Editing a nanobody against protoporphyrinogen IX dehydrogenase

The starting design is a nanobody that sits across a greasy helical patch and neighbouring polar loops of protoporphyrinogen IX dehydrogenase.

Target: MKKALFLYSSREGQTIKILHYIEEQLAGYQCELVDLHQVDTVDLSLYDRVLIGASIRYGHLNKKLYQFIERHQKQLDSHKVAFFCVNLTARKEDQGKDTPEGSVYIKKFLRLSVWQPSLIGVFAGALYYPRYNLFDRTMIKLIMKMTGGETDTSKEVEYTNWNKVAVFAEKFRNI

Starting design: EVQLVESGGGLVQAGGSLRLSCVASGITIDDDLLAWYRQPPGNERDWVATILFGITIYADSVKGRFTVSRDNAKNTLYLQMNSLEPEDTATYYCWDEYEEIWGQGTLVTVSS

Modelled complex:
């Protein structure tokens, strides 16, 4: 059975949920999920392939993601590694916000990152209003109000397009 | 070196106004979630105001009296404080959410 490493950079559960779904699509792989924020170095040569999933929080990917990439640049450049970004703007599929070419967050990532992934996914996240603290609930409600999203803070809304995730998982298997 | 430096505090009479500044160095703040907090003497640090993109939000106790803004060309966050009350007496701190850093604070004393 082949080994895959799944690294995540997220403070909420949707990135992890997407990784678990991709794991279910990868017959023949033993997948190890690791919080990217909790490790300094990882030997990527122990794995057949690597997947990095990261979520946007208030307009940014976490600094620890970029620090990890910098520390592992040579391994990332020489190994089978894919990347995906989770953000609420990606729910706007009619505007192409769910593609690497249409995502301002991917454009920013490629400008800041020393590593240029050969396979990139962009997925919509979810709103988990009842789980947020008061500050996050208020800020996210206001952001959604300005961008035409859900503002009822009693609701949980999953924007993730699982068919797109399944297509990405098949591409990841074939890198 | 990355740091935030607050200034503009001082002694003011009730009903007066002050403008606080928070200057960032070593980073660019124009995409960041920025906030003002205050710590009254002998108390915990309380949230005052937040700015992110075009969104501003305020604690109920300061709404209508305080205005948060930023000047990206000067890499500076502002807090305009009007109609000051003795209860506004505190050390005021700025905070950058993305960088996870605080300023050292500036003291505001409002006399009755």
């Amino acid at each position: 059975m082949k080994k895959a490493l799944f690294l995540y950079s997220s403070r909420e559960g949707q990135t992890i949920k997407i990784l678990h779904y991709i794991e279910e699509q990868l017959a023949g792989y033993q997948c190890e999920l690791v919080d990217l924020h909790q490790v300094d170095t990882v030997d990527l040569s122990l794995y057949d392939r690597v997947l990095i999933g990261a979520s946007i929080r208030y307009g940014h990917l976490n600094k620890k993601l970029y620090q990890f990439i910098e520390r592992h640049q040579k391994q990332l450049d020489s190994h089978k590694v894919a990347f995906f970004c989770v953000n609420l703007t990606a729910r706007k599929e009619d505007q192409g916000k769910d593609t690497p070419e249409g995502s301002v967050y991917i454009k920013k990532f490629l400008r800041l990152s020393v590593w240029q992934p050969s396979l990139i996914g962009v997925f919509a996240g979810a709103l988990y209003y009842p789980r947020y603290n008061l500050f996050d609930r208020t800020m996210i409600k206001l952001i959604m109000k300005m961008t035409g999203g859900e503002t009822d803070t009693s609701k949980e809304v999953e924007y993730t397009n699982w068919n797109k995730v399944a297509v990405f998982a098949e591409k990841f298997r074939n890198i | 070196e990355v740091q935030l430096v607050e200034s503009g505090g001082g002694l003011v009479q009730a009903g007066g106004s002050l403008r606080l500044s928070c200057v960032a160095s070593g980073i660019t703040i124009d995409d960041d979630l920025l906030a003002w907090y205050r710590q009254p003497p002998g108390n915990e640090r309380d949230w005052v105001a937040t700015i992110l993109f075009g969104i501003t939000i305020y604690a109920d106790s300061v709404k209508g009296r305080f205005t948060v803004s930023r000047d990206n060309a000067k890499n500076t966050l502002y807090l305009q404080m009007n109609s000051l009350e003795p209860e506004d007496t505190a050390t005021y701190y700025c905070w950058d959410e993305y960088e996870e850093i605080w300023g050292q604070g500036t003291l505001v004393t409002v006399s009755s």

Numbering runs sequentially along each chain, not by an antibody scheme. The structures are computed, and every verdict on binding is a prediction drawn from them rather than a measurement.

The binder's CDR2 (T50, L52, I55, I57) covers target helix residues F135, M139, L142, I143 and M146. In CDR1, D31 and D32 hydrogen-bond to target H60, while L33 touches target Y58 and F135. In CDR3, Y98 lies against target H60, N62 and K63, and E97 and E99 form salt bridges with target R57 and K63, respectively. Each design edits the parent sequence, meaning the best binder so far.

1. What happens with D to P at position 32, L to I at 33 and Y to R at 98? Prediction: this design is more likely to bind, by the model, and becomes the parent sequence. Position 32 gives up its hydrogen bond, I33 keeps target Y58, and R98 keeps target H60 but nears the like-charged K108. The pose shifts, bringing binder W47 against target L134, T138 and M139. No single edit can take the credit.

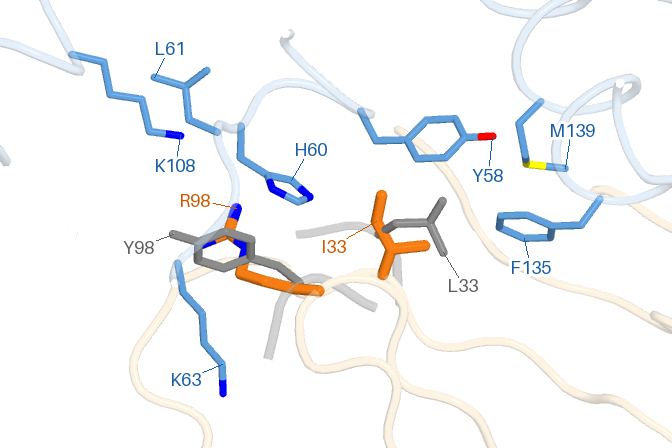
Y to R at 98 and L to I at 33 near target Y58, H60 and F135, with old side chains gray, new ones orange and target residues blue. Here and below, any dashes link polar atoms that lie close in one sampled model; only those that persist from model to model count as bonds in the text.

2. How does L to Y at position 52 fare? Prediction: binding is more likely, and the edit is carried forward. This CDR2 side chain still touches target M139 and I143, while binder I33 gains target F135 and M139. The larger ring may settle its neighbours against the helix.

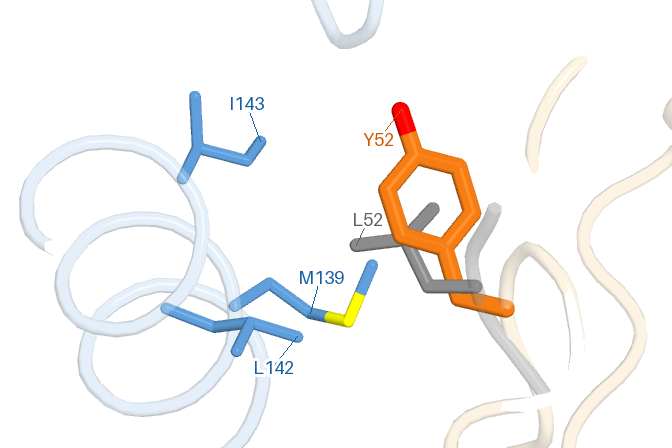
L to Y at 52, beside target M139 and I143.

3. What about I to G at position 57? Prediction: the design is far less likely to bind. Isoleucine covers target T138 and L142, whereas glycine only grazes L142. Removing the side chain probably leaves a gap and loosens CDR2.

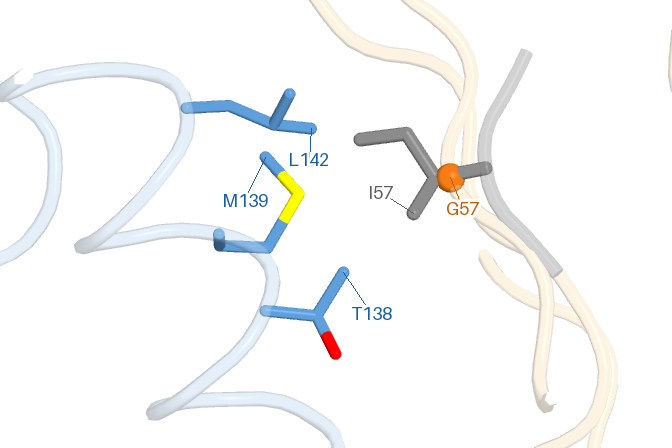
I to G at 57, beside target T138 and L142.

4. And I to T at position 57? Prediction: binding is about as likely as before, and the parent sequence stays. Threonine keeps target T138 but loses L142. Branched like isoleucine, it apparently supplies enough bulk despite its polar hydroxyl.

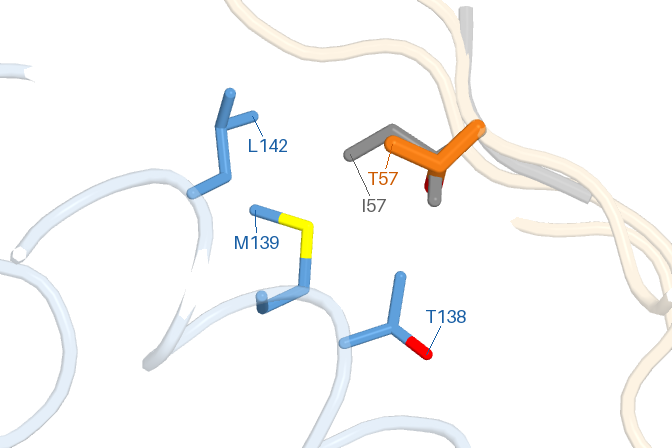
I to T at 57, with target T138, M139 and L142.

5. What comes of T to I at position 50, I to M at 55 and I to G at 57? Prediction: the model finds binding far less likely and cannot place the binder reliably. In the parent sequence these residues cover target F135, T138 and L142. The glycine is costly alone, so the other edits cannot be judged.

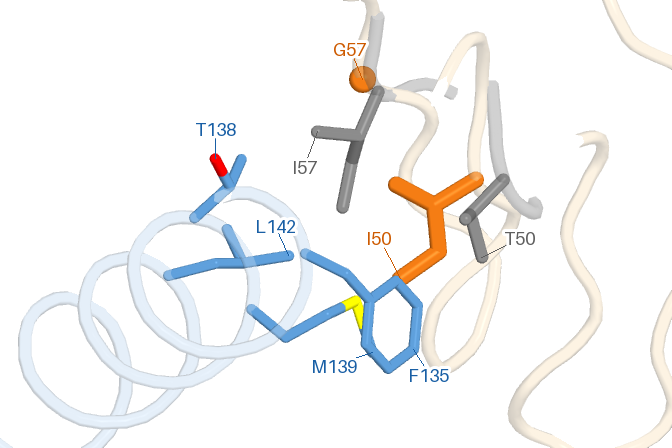
T to I at 50 and I to G at 57, laid onto the earlier design's pose near target F135, T138 and L142.

6. How about P to D at position 32, F to L at 53 and I to V at 57? Prediction: the chance of binding drops sharply. Positions 32 and 53 have no lasting target contact before or after. Valine loses target L142, but so does the tolerated threonine, so the contacts leave this drop unexplained.

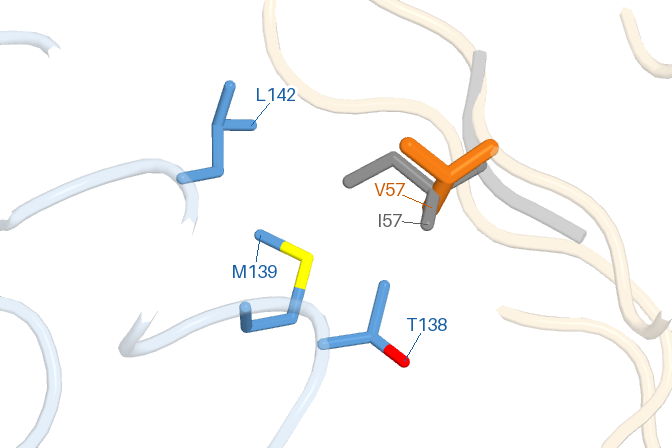
I to V at 57, near target T138 and L142.

7. What follows from I to N at position 57, E to D at 97 and E to D at 100? Prediction: this design is less likely to bind. D97 adds a salt bridge to target R11 while keeping R57. However, N57 loses target L142, and D100 keeps its bridge to target R11 but drops the hydrogen bond to N62. The loss cannot be pinned on one edit.

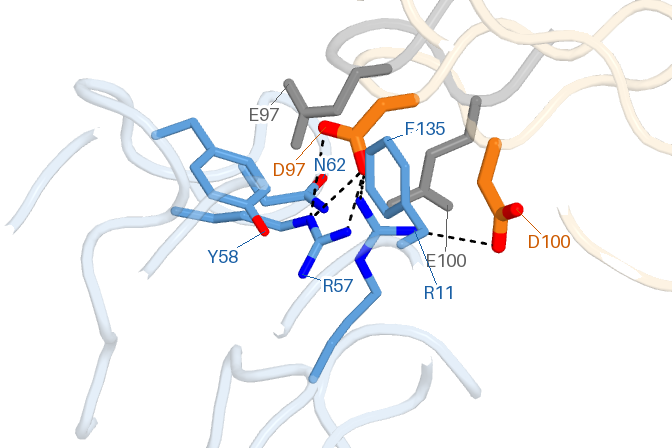
E to D at 97 and 100, near target R11, R57 and N62.

8. What do I to L at position 55, R to Q at 98 and E to W at 99 do? Prediction: they make binding far less likely. The pose moves, with Q98 reaching target K63 and W99 trading its position's salt bridge for contact with target K63, K64 and Q67. Binder L55 and I57 lose target L142 and T138, respectively, suggesting that the new contacts come at the helical patch's expense.

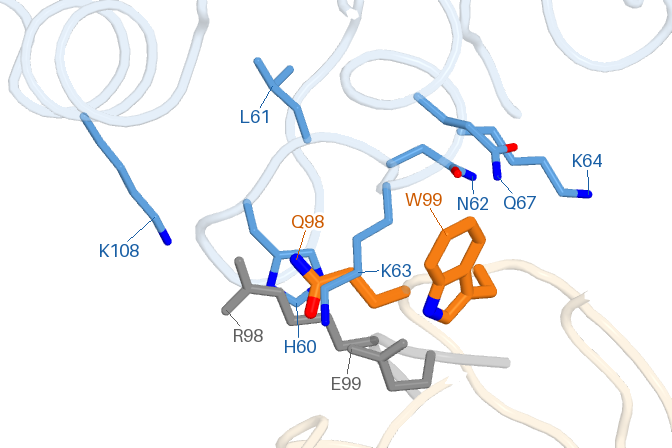
R to Q at 98 and E to W at 99, near target H60, K63 and K64.

9. What of I to S at position 55, R to N at 98 and E to V at 100? Prediction: binding is much less likely, and no dependable pose emerges. The edits replace side chains that meet target L142, H60, R11 and N62, disturbing the greasy and polar regions at once.

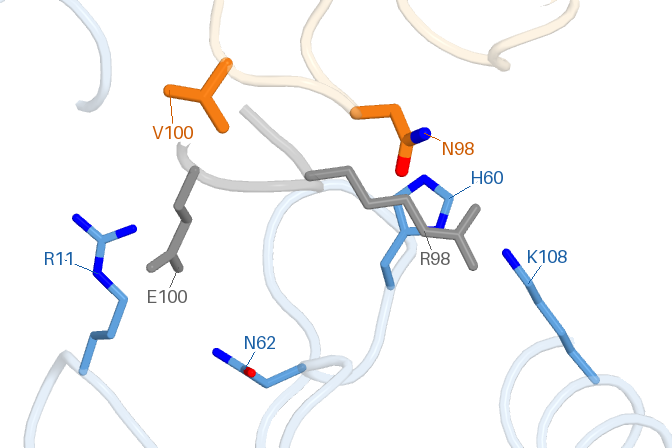
R to N at 98 and E to V at 100, with target R11, H60 and N62.

10. Where does R to M at position 98 lead? Prediction: by the model, the design is far less likely to bind. Methionine still touches target H60 and removes the like-charge pairing with target K108, yet binder I33 and W95 lose target F135, and I55 loses L142. Arginine may help hold the wider interface in place.

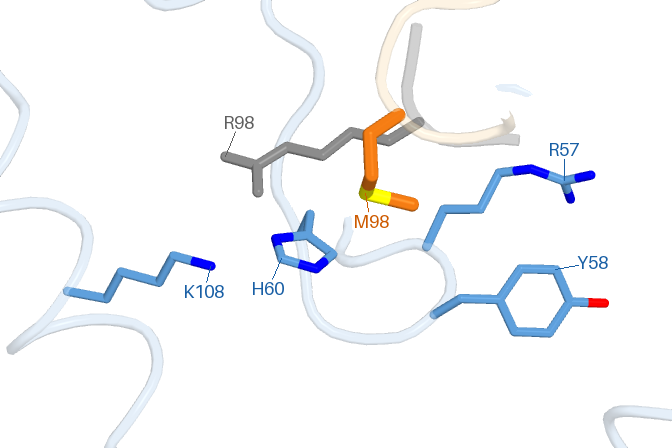
R to M at 98, near target H60 and K108.

11. How do I to V at position 33, T to Y at 50 and Y to H at 52 fare? Prediction: the likelihood of binding falls steeply, and the binder's placement is uncertain. The original side chains cover target Y58, F135, M139 and I143. Shrinking two and enlarging the other may spoil that fit.

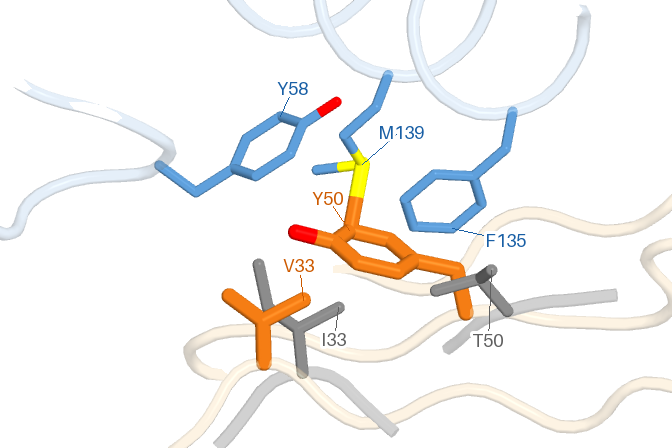
I to V at 33 and T to Y at 50, with target Y58, F135 and M139.

12. What about E to F at position 99? Prediction: binding becomes less likely. The ring rests against target K63 but cannot form glutamate's salt bridge, and binder I55 and I57 lose helix contacts. This lysine seems to prefer a charged partner.

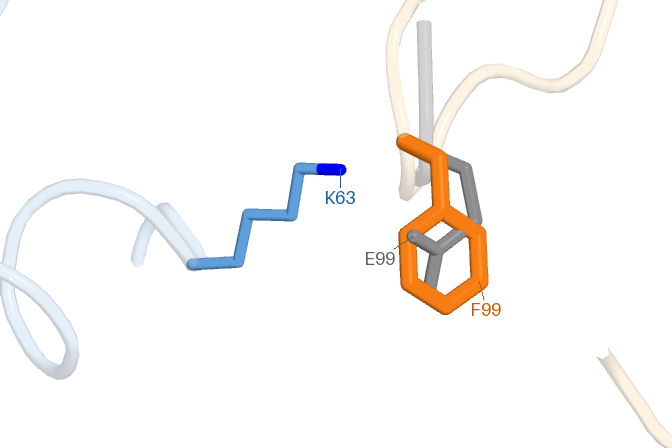
E to F at 99, beside target K63.

13. And E to F at position 97? Prediction: the design is far less likely to bind, with no trustworthy pose. Glutamate pairs with target R57 and touches Y58. A bulky, uncharged ring probably suits this basic site poorly.

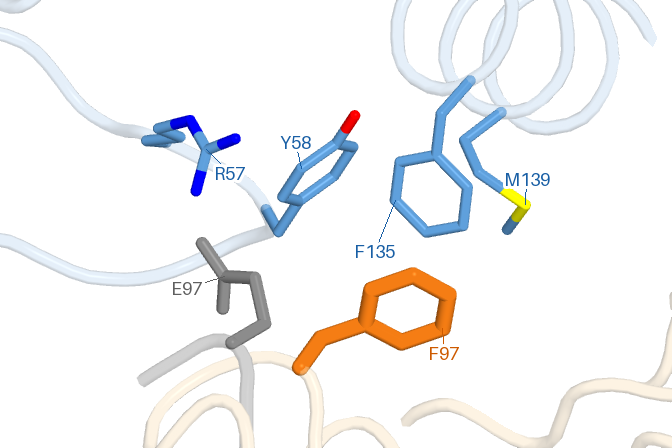
E to F at 97, with target R57 and Y58.

14. What results from I to L at position 33, F to L at 53 and I to T at 57? Prediction: the model rates binding less likely. L33 loses target M139, T57 swaps target L142 for M139, and position 53 still has no stable contact. Threonine alone is neutral, which casts suspicion on the leucines or the combination.

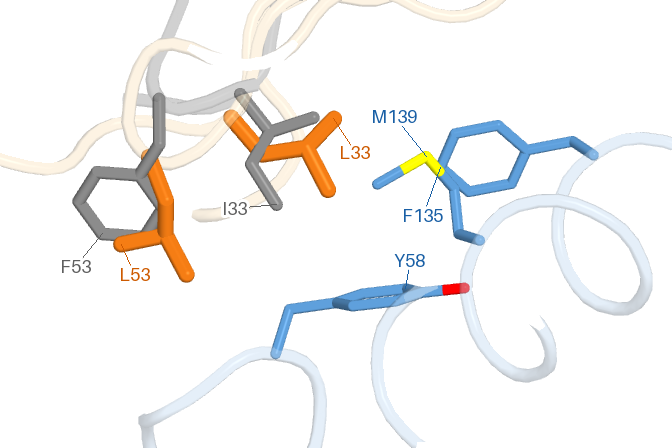
I to L at 33 and F to L at 53, with target Y58, F135 and M139.

15. How does R to D at position 98 do? Prediction: binding is far less likely. An acid might seem a good match for nearby target K108, but aspartate hardly reaches target H60, and binder I33 and W95 again lose target F135. As with methionine, arginine's apparent supporting role seems to outweigh any repulsion.

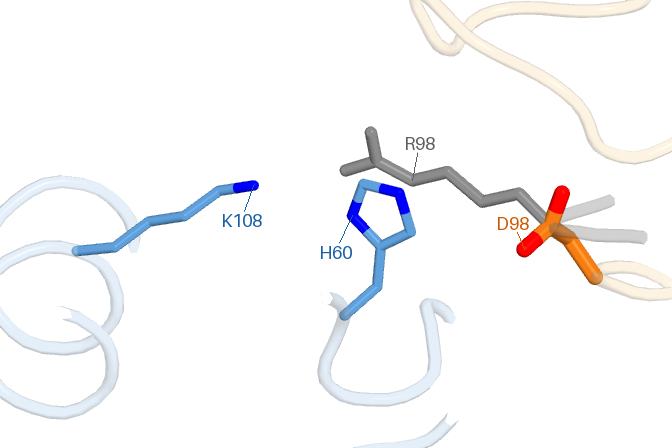
R to D at 98, with target H60 and K108.

16. What happens with I to L at position 55, I to T at 57 and E to D at 97? Prediction: this design is more likely to bind and becomes the parent sequence. L55 extends from target L142 to M139 and M146. T57 hydrogen-bonds to target T138 and touches M139 and L142. D97 bridges target R11 as well as R57, and meets F135. Each edit also appears in a design that brings no gain, so context probably matters.

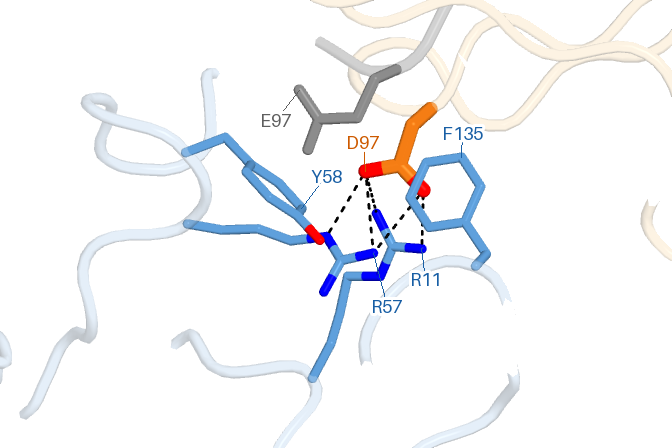
E to D at 97, with target R11, R57 and F135.

17. What about Y to I at position 52? Prediction: the design is less likely to bind. In the current parent sequence, tyrosine hydrogen-bonds to the backbone of target Y58 and reaches I143. Isoleucine keeps contact with target Y58 and M139 but does neither, suggesting that tyrosine's reach and hydroxyl are useful.

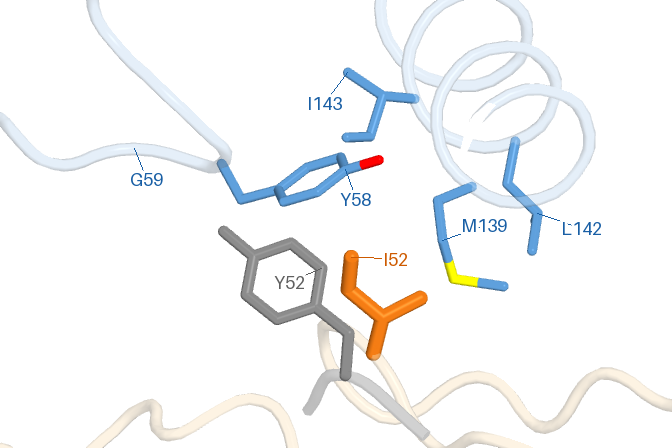
Y to I at 52, near target Y58, M139 and I143.

18. What does D to S at position 97 do? Prediction: it leaves the binder far less likely to bind. The salt bridges to target R11 and R57 vanish, and serine holds no lasting contact. Binder L55 and T57 also lose helix contacts, so the acid probably anchors more than its own loop.

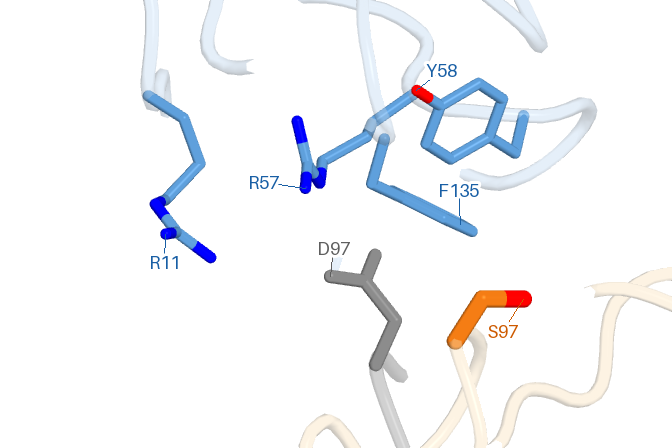
D to S at 97, with target R11 and R57.

The best overall is design 16, which the model finds far more likely to bind than the start, with a confidently predicted interface. It carries P32, I33, Y52, L55, T57, D97 and R98.

Final design: EVQLVESGGGLVQAGGSLRLSCVASGITIDDPILAWYRQPPGNERDWVATIYFGLTTYADSVKGRFTVSRDNAKNTLYLQMNSLEPEDTATYYCWDDREEIWGQGTLVTVSS

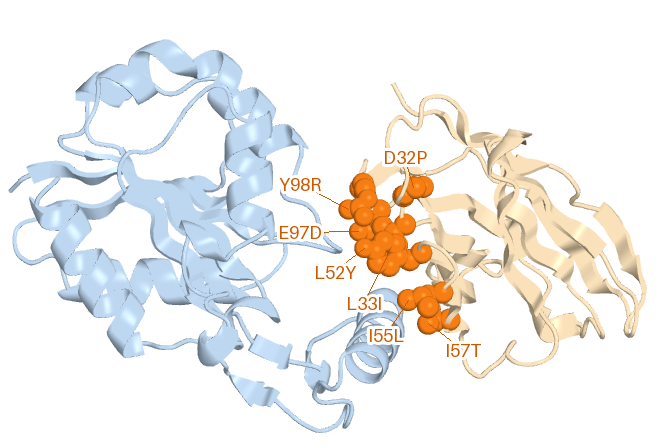
The final complex, with the target pale blue, the binder pale orange and side chains that differ from the start as orange spheres.

The predictions favor a binder that covers the target's greasy helix while pairing acids with its basic residues. Binder I33, A35, Y37, W47 and T50 surround target F135. Tyrosine at 52 links the target's Y58 backbone to M139 and I143, leucine at 55 covers M139, L142 and M146, and threonine or isoleucine at 57 meets T138.

On the polar side, the predictions favor an acid at 97 for target R11 and R57, and glutamate at 99 for K63, with binder E100 also bridging to target R11. Arginine suits position 98, where it lies along target H60 and, in the final design, hydrogen-bonds to the backbone of target R57 and Y58. The edits to avoid are glycine at 57, isoleucine at 52, uncharged replacements at 97 or 99, and methionine or aspartate at 98.